Researcher: How does this 86-residue minibinder sit on its target, an acyltransferase from an uncultured Muribaculum species?

Target: MGISKYLTQWKYRINPFKTLYFNFKYLPFKDAIIFPFLIANHVILRCLDGNVLIEAPYKRGMVRIGFRDMGIQNEKDRKTIIDLRSGSSLIFRGKASIGGGARLYTKGVLSIGDDFYLSLNSTIIAHDYVSIGNNVTVGWDSLIMDTDFHKVYNLGSMQPYSMTSPITIQDHCWICNSCQILKGSNIPEDSIIASMSLVNRELSTPPHSLLAGIPVQLKKTGITHKR

Starting design: MRVEESRHNNAVRLRLEIEGRPIRVILPFRPDGVRALIIDTDPRGRERVRFVPAEDAADRLRLSDRARRELRRLLRAVVRSFLAAR

This is the structural model for those sequences.
């Protein structure tokens, strides 16, 4: 029990070498010495062939990757992975928290607005384009994925359907736990997507809506959340 | 039009002031073509972010015809310069 608690504390502490490497790889010297990025010990920097940009005033620790966001997280939780393929860009337009066990994969462009929170074990796959607005919260075990990964053909014409379609999550959305946000999703501002829901299309619902289901349906309007 | 350009890690960042409005354009590295991430503010003061082909970027902004032509020329020059340095 004592050694388990020690390993958990270590897992979620800053890794000085990964943090140094990440900041100086992606930022000019004058900005890197501020250390806008903090990387936790367990984080796997699987592929860093893409680019990372901060399009906001630099502040120390404004982007935190792999840290503990829930008290139940321990040393056995899955590792955070950052995988940036050649030609890709990860763009932070403000402060962000990428929680322990979360995973980011991009071959295209992933743009993340200010005050972003991605909780335990949630995954973002940006094969083409994923745009996340300001003040967005993504609960645990959720998936955001703009690709089918495989081509699908019309049998008659043998014309391929588009493998990707952009995702937009507008400002002040709360994606609750265990949701799937699939290619072509566009979620209006101030929306709440209830737990265990599927979004797979452009939504025409008004701001301040609660949506739920597989696929989502409008359940209530005139609601909001505070983070 | 005021223009501040910076380059780092195969991306070009443009901070522009056009007709009194701040506009940011990011041209990230892409091996399959050049698209532009356009960041501006709508009349409500909310940030808008769009990712479009670089040649279309000026047309996606509400600008006077003169400003649109000037921006189009700038973006073409920046893209040409960026690709030549590769």
């Amino acid at each position: 029990m004592g050694i388990s608690k020690y390993l958990t504390q270590w897992k979620y502490r800053i890794n000085p070498f990964k943090t140094l490497y990440f900041n100086f790889k992606y930022l000019p010297f004058k900005d890197a010495i501020i250390f806008p990025f903090l990387i936790a010990n367990h984080v796997i920097l699987r592929c860093l062939d893409g680019n990372v940009l901060i399009e906001a005033p630099y502040k120390r620790g404004m982007v935190r990757i792999g840290f503990r966001d829930m008290g139940i997280q321990n040393e056995k939780d899955r590792k955070t992975i950052i995988d940036l393929r050649s030609g890709s860009s990860l763009i932070f337009r403000g402060k962000a928290s990428i929680g322990g066990g979360a995973r980011l994969y991009t071959k295209g462009v992933l743009s993340i607005g200010d005050d972003f929170y991605l909780s335990l074990n949630s995954t973002i796959i940006a094969h083409d384009y994923v745009s996340i607005g300001n003040n967005v919260t993504v609960g645990w075990d959720s998936l955001i994925m703009d690709t089918d990964f495989h081509k699908v053909y019309n049998l008659g014409s043998m014309q391929p359907y588009s493998m990707t379609s952009p995702i937009t999550i507008q400002d002040h959305c709360w994606i609750c736990n265990s949701c799937q946000i699939l290619k072509g999703s566009n979620i209006p501002e101030d929306s709440i997507i209830a737990s265990m829901s599927l979004v797979n299309r452009e939504l025409s619902t008004p701001p301040h809506s609660l949506l739920a289901g597989i696929p989502v349906q409008l359940k209530k309007t005139g609601i909001t959340h505070k983070r | 039009m005021r223009v501040e350009e910076s380059r780092h890690n195969n991306a070009v960042r443009l901070r522009l002031e056009i007709e009194g409005r701040p506009i940011r354009v990011i041209l990230p590295f892409r091996p399959d073509g050049v698209r532009a991430l356009i960041i501006d503010t709508d009349p409500r003061g909310r940030e808008r972010v769009r990712f479009v082909p670089a040649e279309d970027a000026a047309d996606r902004l509400r600008l006077s015809d003169r400003a649109r032509r000037e921006l189009r020329r700038l973006l073409r020059a920046v893209v040409r310069s960026f690709l030549a340095a590769r």

Modeller: Each effect is judged from a predicted complex, so structures and outcomes alike are computed, not measured. The binder's strands lay L37 and F51 over the target's I91, V109 and Y129. Binder arginines 13, 15 and 24 all pair with target E55, while binder R46 and E47 form salt bridges to target E189 and R93, respectively.

Researcher: What happens with the binder swaps N9L and F51V?

Modeller: This mutant is expected to be a much weaker binder. In its loop, L9 loses the hydrogen bond to target Y26's backbone, as does neighbouring binder H8. On strand 5, the smaller V51 still meets target Y129 but no longer V109, probably leaving that hydrophobic patch poorly covered.

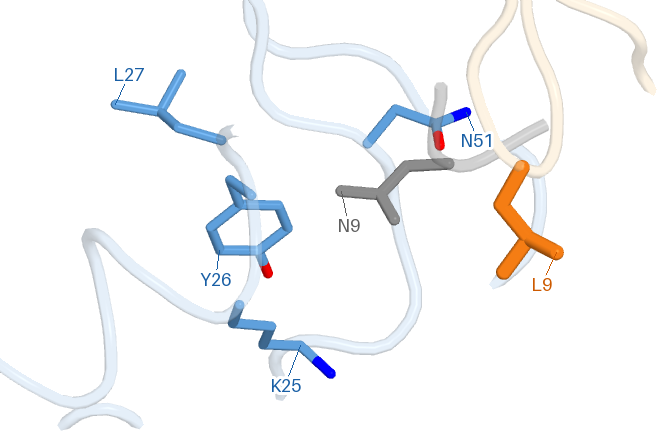
N9L, with the old side chain gray, the new one orange, and target K25, Y26, L27 and N51 blue. These views use one predicted model apiece and draw its polar contacts as dashes; the text follows the consensus of the predictions, so the two can differ.

Researcher: And I39L with R46D?

Modeller: The pair is predicted to be very harmful. L39, on strand 4, still rests against target R93 and adds E55. On strand 5, D46 loses the salt bridge to target E189, a plausible cost of giving an acid an acidic partner.

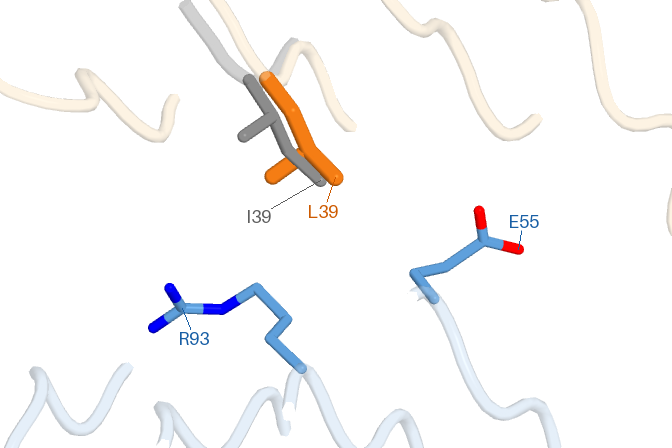
I39L beside target E55 and R93.

Researcher: What about R15D and I39Y?

Modeller: Much weaker binding is expected. No reliable pose emerges, so the new contacts are unknown. Aspartate on strand 2 might repel target E55, which R15 paired with, and tyrosine might crowd target R93.

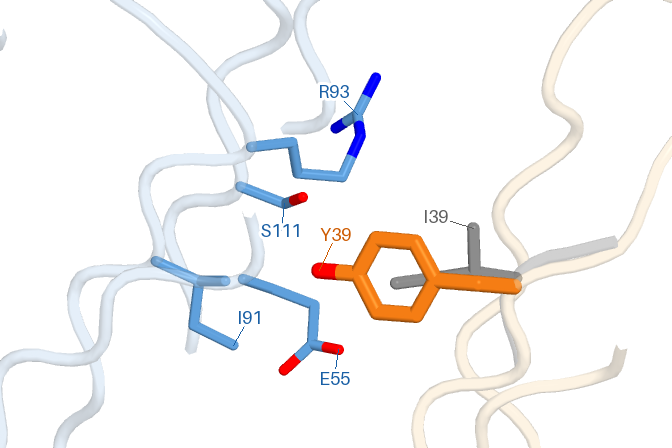
I39Y laid onto the earlier design's pose, near target E55, I91, R93 and S111.

Researcher: How does R46Y with E47R fare?

Modeller: It is predicted to be severely harmful, and the binder's placement is uncertain. The swaps remove the charges that complemented target E189 and R93, and R47 may repel the latter.

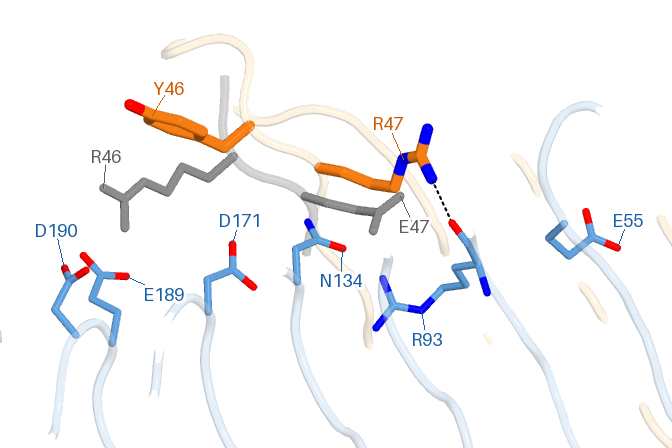
E47R and R46Y with target R93, N134, D171 and E189.

Researcher: What do the loop swaps R30K and P31I do?

Modeller: They are predicted to be harmless, but bring no gain, so the starting design stays. Old and new residues alike only graze the target around G87, which may explain the indifference.

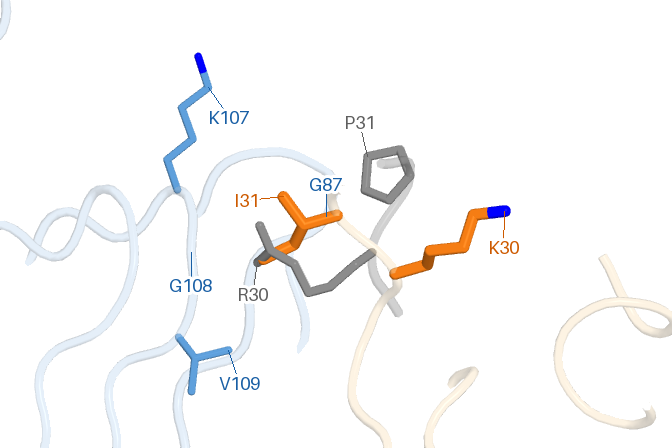
R30K and P31I near target G87, K107, G108 and V109.

Researcher: And N9R with F29T?

Modeller: Binding is expected to be about the same, and neither swap is kept. R9 sits near the like charge of target K25, and T29, on strand 3, loosens the contact with target G87. Binder positions 8 and 9 both lose their hydrogen bonds to target Y26. Those bonds therefore look dispensable, casting suspicion on F51V in the earlier mutant.

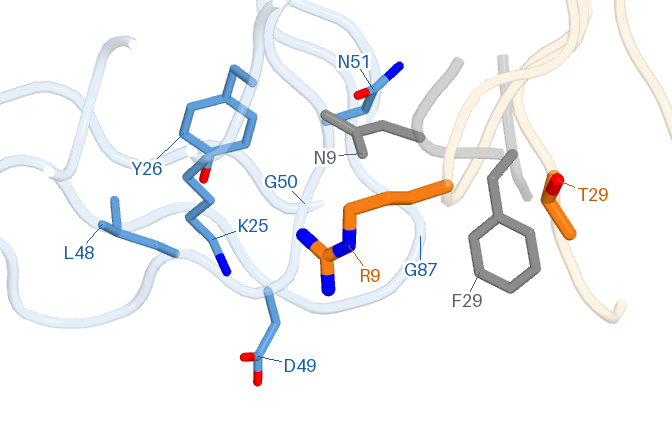
N9R and F29T with target K25, Y26, N51 and G87.

Researcher: What comes of N10D and R24S?

Modeller: Together they are predicted to be helpful, and this becomes the best design so far. Loop residue N10 only brushed target N51, whereas D10 lies against target G87 and hydrogen-bonds to its backbone. On strand 3, S24 trades a salt bridge to target E55 for a hydrogen bond, perhaps easing the crowding of arginines there. Either swap could be responsible.

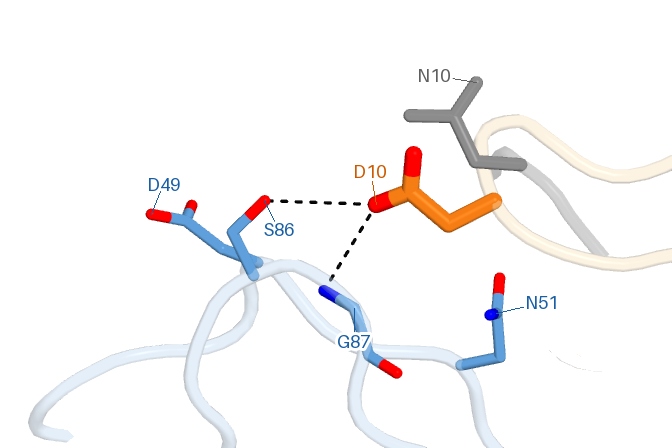
N10D, with the old binder laid onto the new pose, near target D49, N51, S86 and G87.

Researcher: From there, what about N9H and D10H?

Modeller: No real change in binding is predicted, so N9 and D10 stay. Both histidines merely skim the target near N51, and the hydrogen bond to target G87 disappears, suggesting that it is not essential.

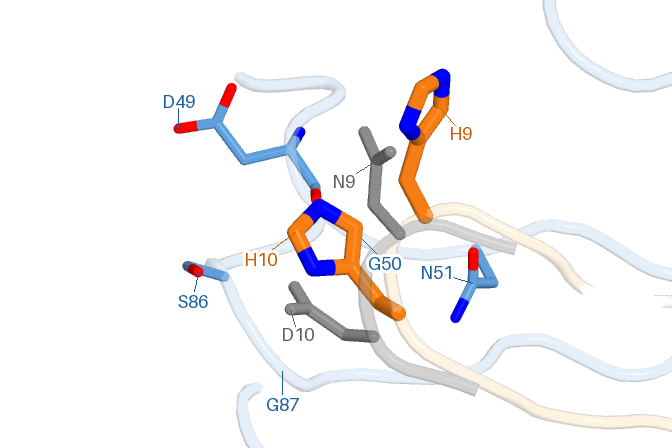
D10H and N9H beside target D49, N51, S86 and G87.

Researcher: And I26A with R46Y?

Modeller: This mutant is expected to be a far weaker binder, with no dependable pose. I26, on strand 3, nestled among target L53, E55 and I91, where alanine would probably leave a gap. Tyrosine also cannot replace R46's salt bridges to target D171 and E189.

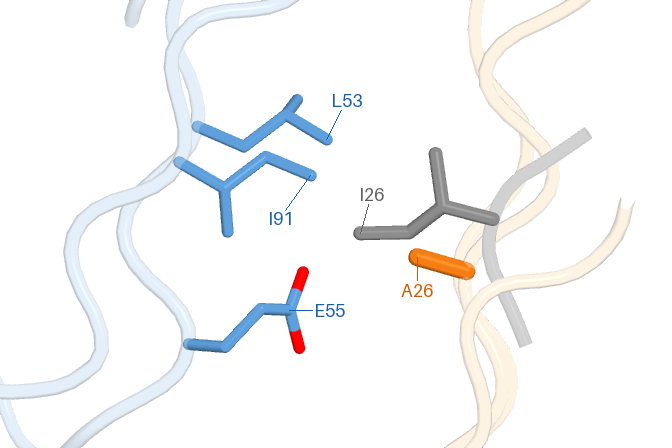
I26A among target L53, E55 and I91.

Researcher: How do N9K and F51Y turn out?

Modeller: Stronger binding is expected, and both join the best design so far. K9 lightly contacts target D49 and N51. Y51 keeps an aromatic ring against target V109 and Y129, while binder R35 loses its salt bridge to target D128. These contacts don't explain the gain.

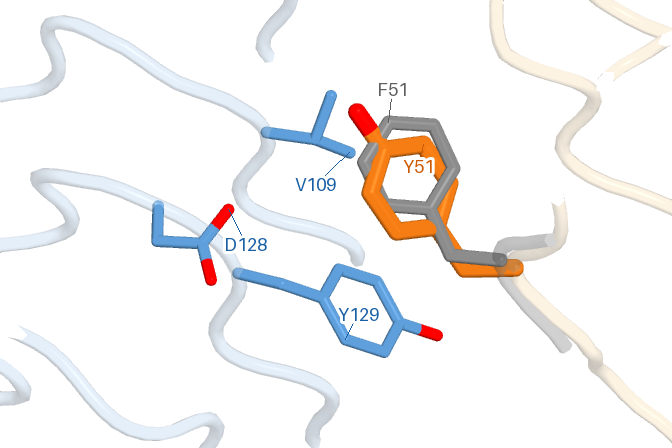
F51Y beside target V109, D128 and Y129.

Researcher: What about R15A and E47P?

Modeller: They are predicted to be harmful and are dropped. A15 gives up the salt bridge to target E55 and a hydrogen bond to target I54's backbone. P47 loses the salt bridge to target R93 and a hydrogen bond to target N134. Proline, lacking a backbone NH, may also disturb the strand.

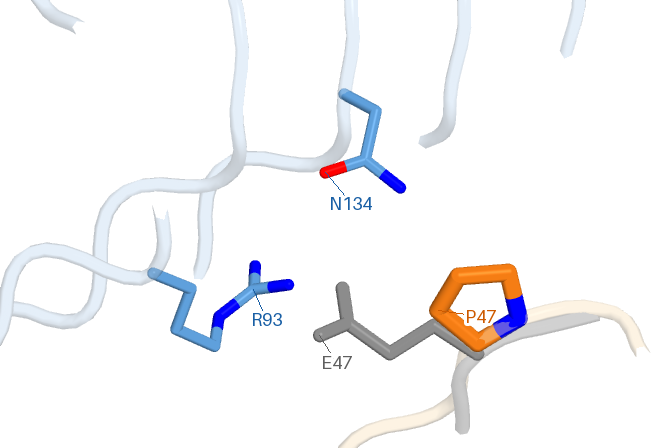
E47P near target R93 and N134.

Researcher: And E47A with Y51R?

Modeller: That mutant is expected to be a weaker binder than the best design so far. A47 bonds to target N134 through its backbone but cannot pair with target R93. R51 keeps target Y129 and gains a salt bridge to D128, yet lets go of V109. The new charge pair apparently fails to cover the losses.

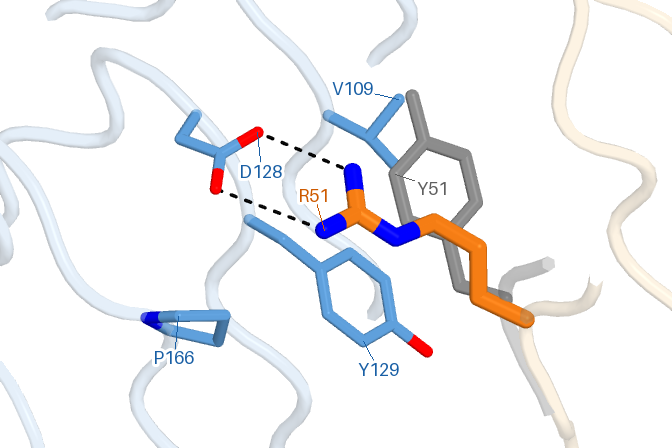
Y51R with target V109, D128, Y129 and P166.

Researcher: What do R13Q and P28L do?

Modeller: The pair is predicted to be helpful and is carried forward. On strand 2, Q13 keeps the contacts with target L53 and I54's backbone, and replaces a salt bridge to E55 with a hydrogen bond. On strand 3, P28 leaned only on target V109, whereas L28 spans S89, I91 and V109. Fuller hydrophobic coverage is a plausible reason, though neither swap appears alone.

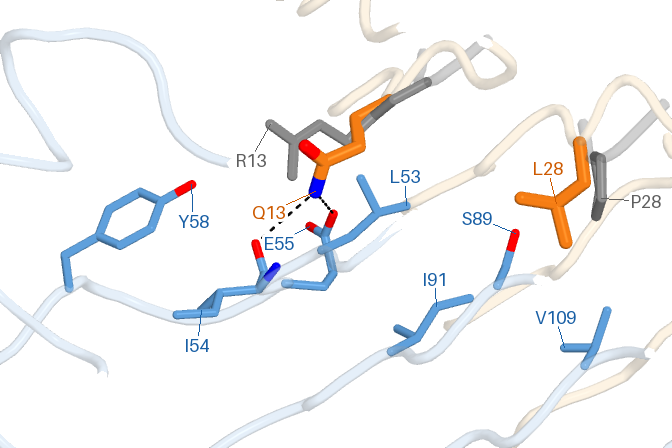
R13Q and P28L with target L53, I54, E55, S89, I91 and V109.

Researcher: How about R30Q and L61V?

Modeller: These swaps are predicted to be harmless, without benefit, and are left out. Q30 loses hydrogen bonds to the backbones of target G87 and K107, apparently at little cost. Binder loop position 61 has no lasting target contact either way.

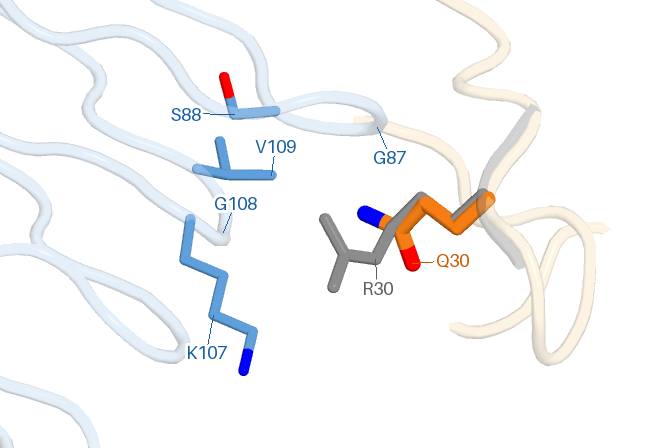
R30Q near target G87, K107 and V109.

Researcher: And D10Y with P31N?

Modeller: Expected binding is about level, so the best design so far stands. Y10 settles against target G50, N51, S86 and G87, and both new residues hydrogen-bond to target S86. Meanwhile, binder R30 exchanges its bonds to target G87 and K107 for contacts with V109 and D128. Extra loop contacts need not mean a better design.

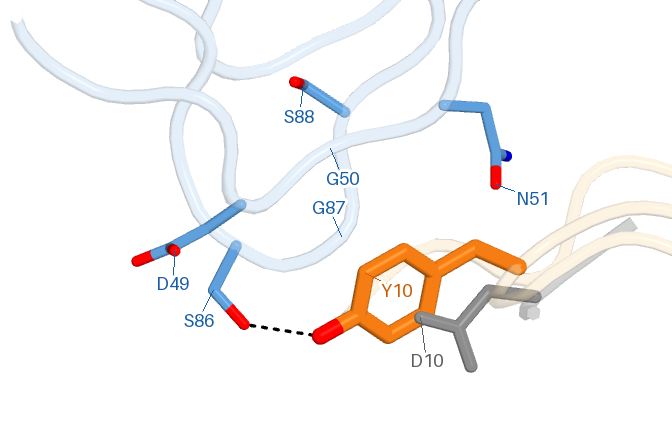
D10Y beside target G50, N51, S86 and G87.

Researcher: Which design comes out best overall?

Modeller: The one carrying N9K, N10D, R13Q, R24S, P28L and F51Y. It has a confidently predicted interface and is expected to be a much stronger binder than the start.

Final design: MRVEESRHKDAVQLRLEIEGRPISVILLFRPDGVRALIIDTDPRGRERVRYVPAEDAADRLRLSDRARRELRRLLRAVVRSFLAAR

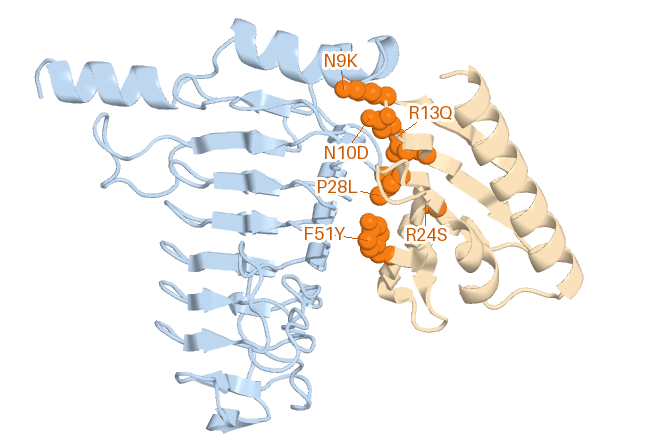
The whole final complex, target pale blue and binder pale orange, with side chains that differ from the start as orange spheres.

Researcher: What does this target want from a binder?

Modeller: The predictions favor hydrophobic strand residues over target L53, I91, V109 and Y129: binder I26, L28, L37 and an aromatic ring at 51. Around them, they favor complementary charges, with binder R15 facing target E55, R46 facing E189, and E47 facing R93, beside binder I39. Neutral hydrogen-bonding residues at binder 13 and 24 suit target E55, while binder loop positions 9, 10, 30 and 31 tolerate variety.

Because the swaps come in pairs, individual blame is an inference. Still, the predictions favor avoiding small side chains at binder 26, non-aromatic ones at 51, replacement of I39, and loss or reversal of the charges at 15, 46 and 47.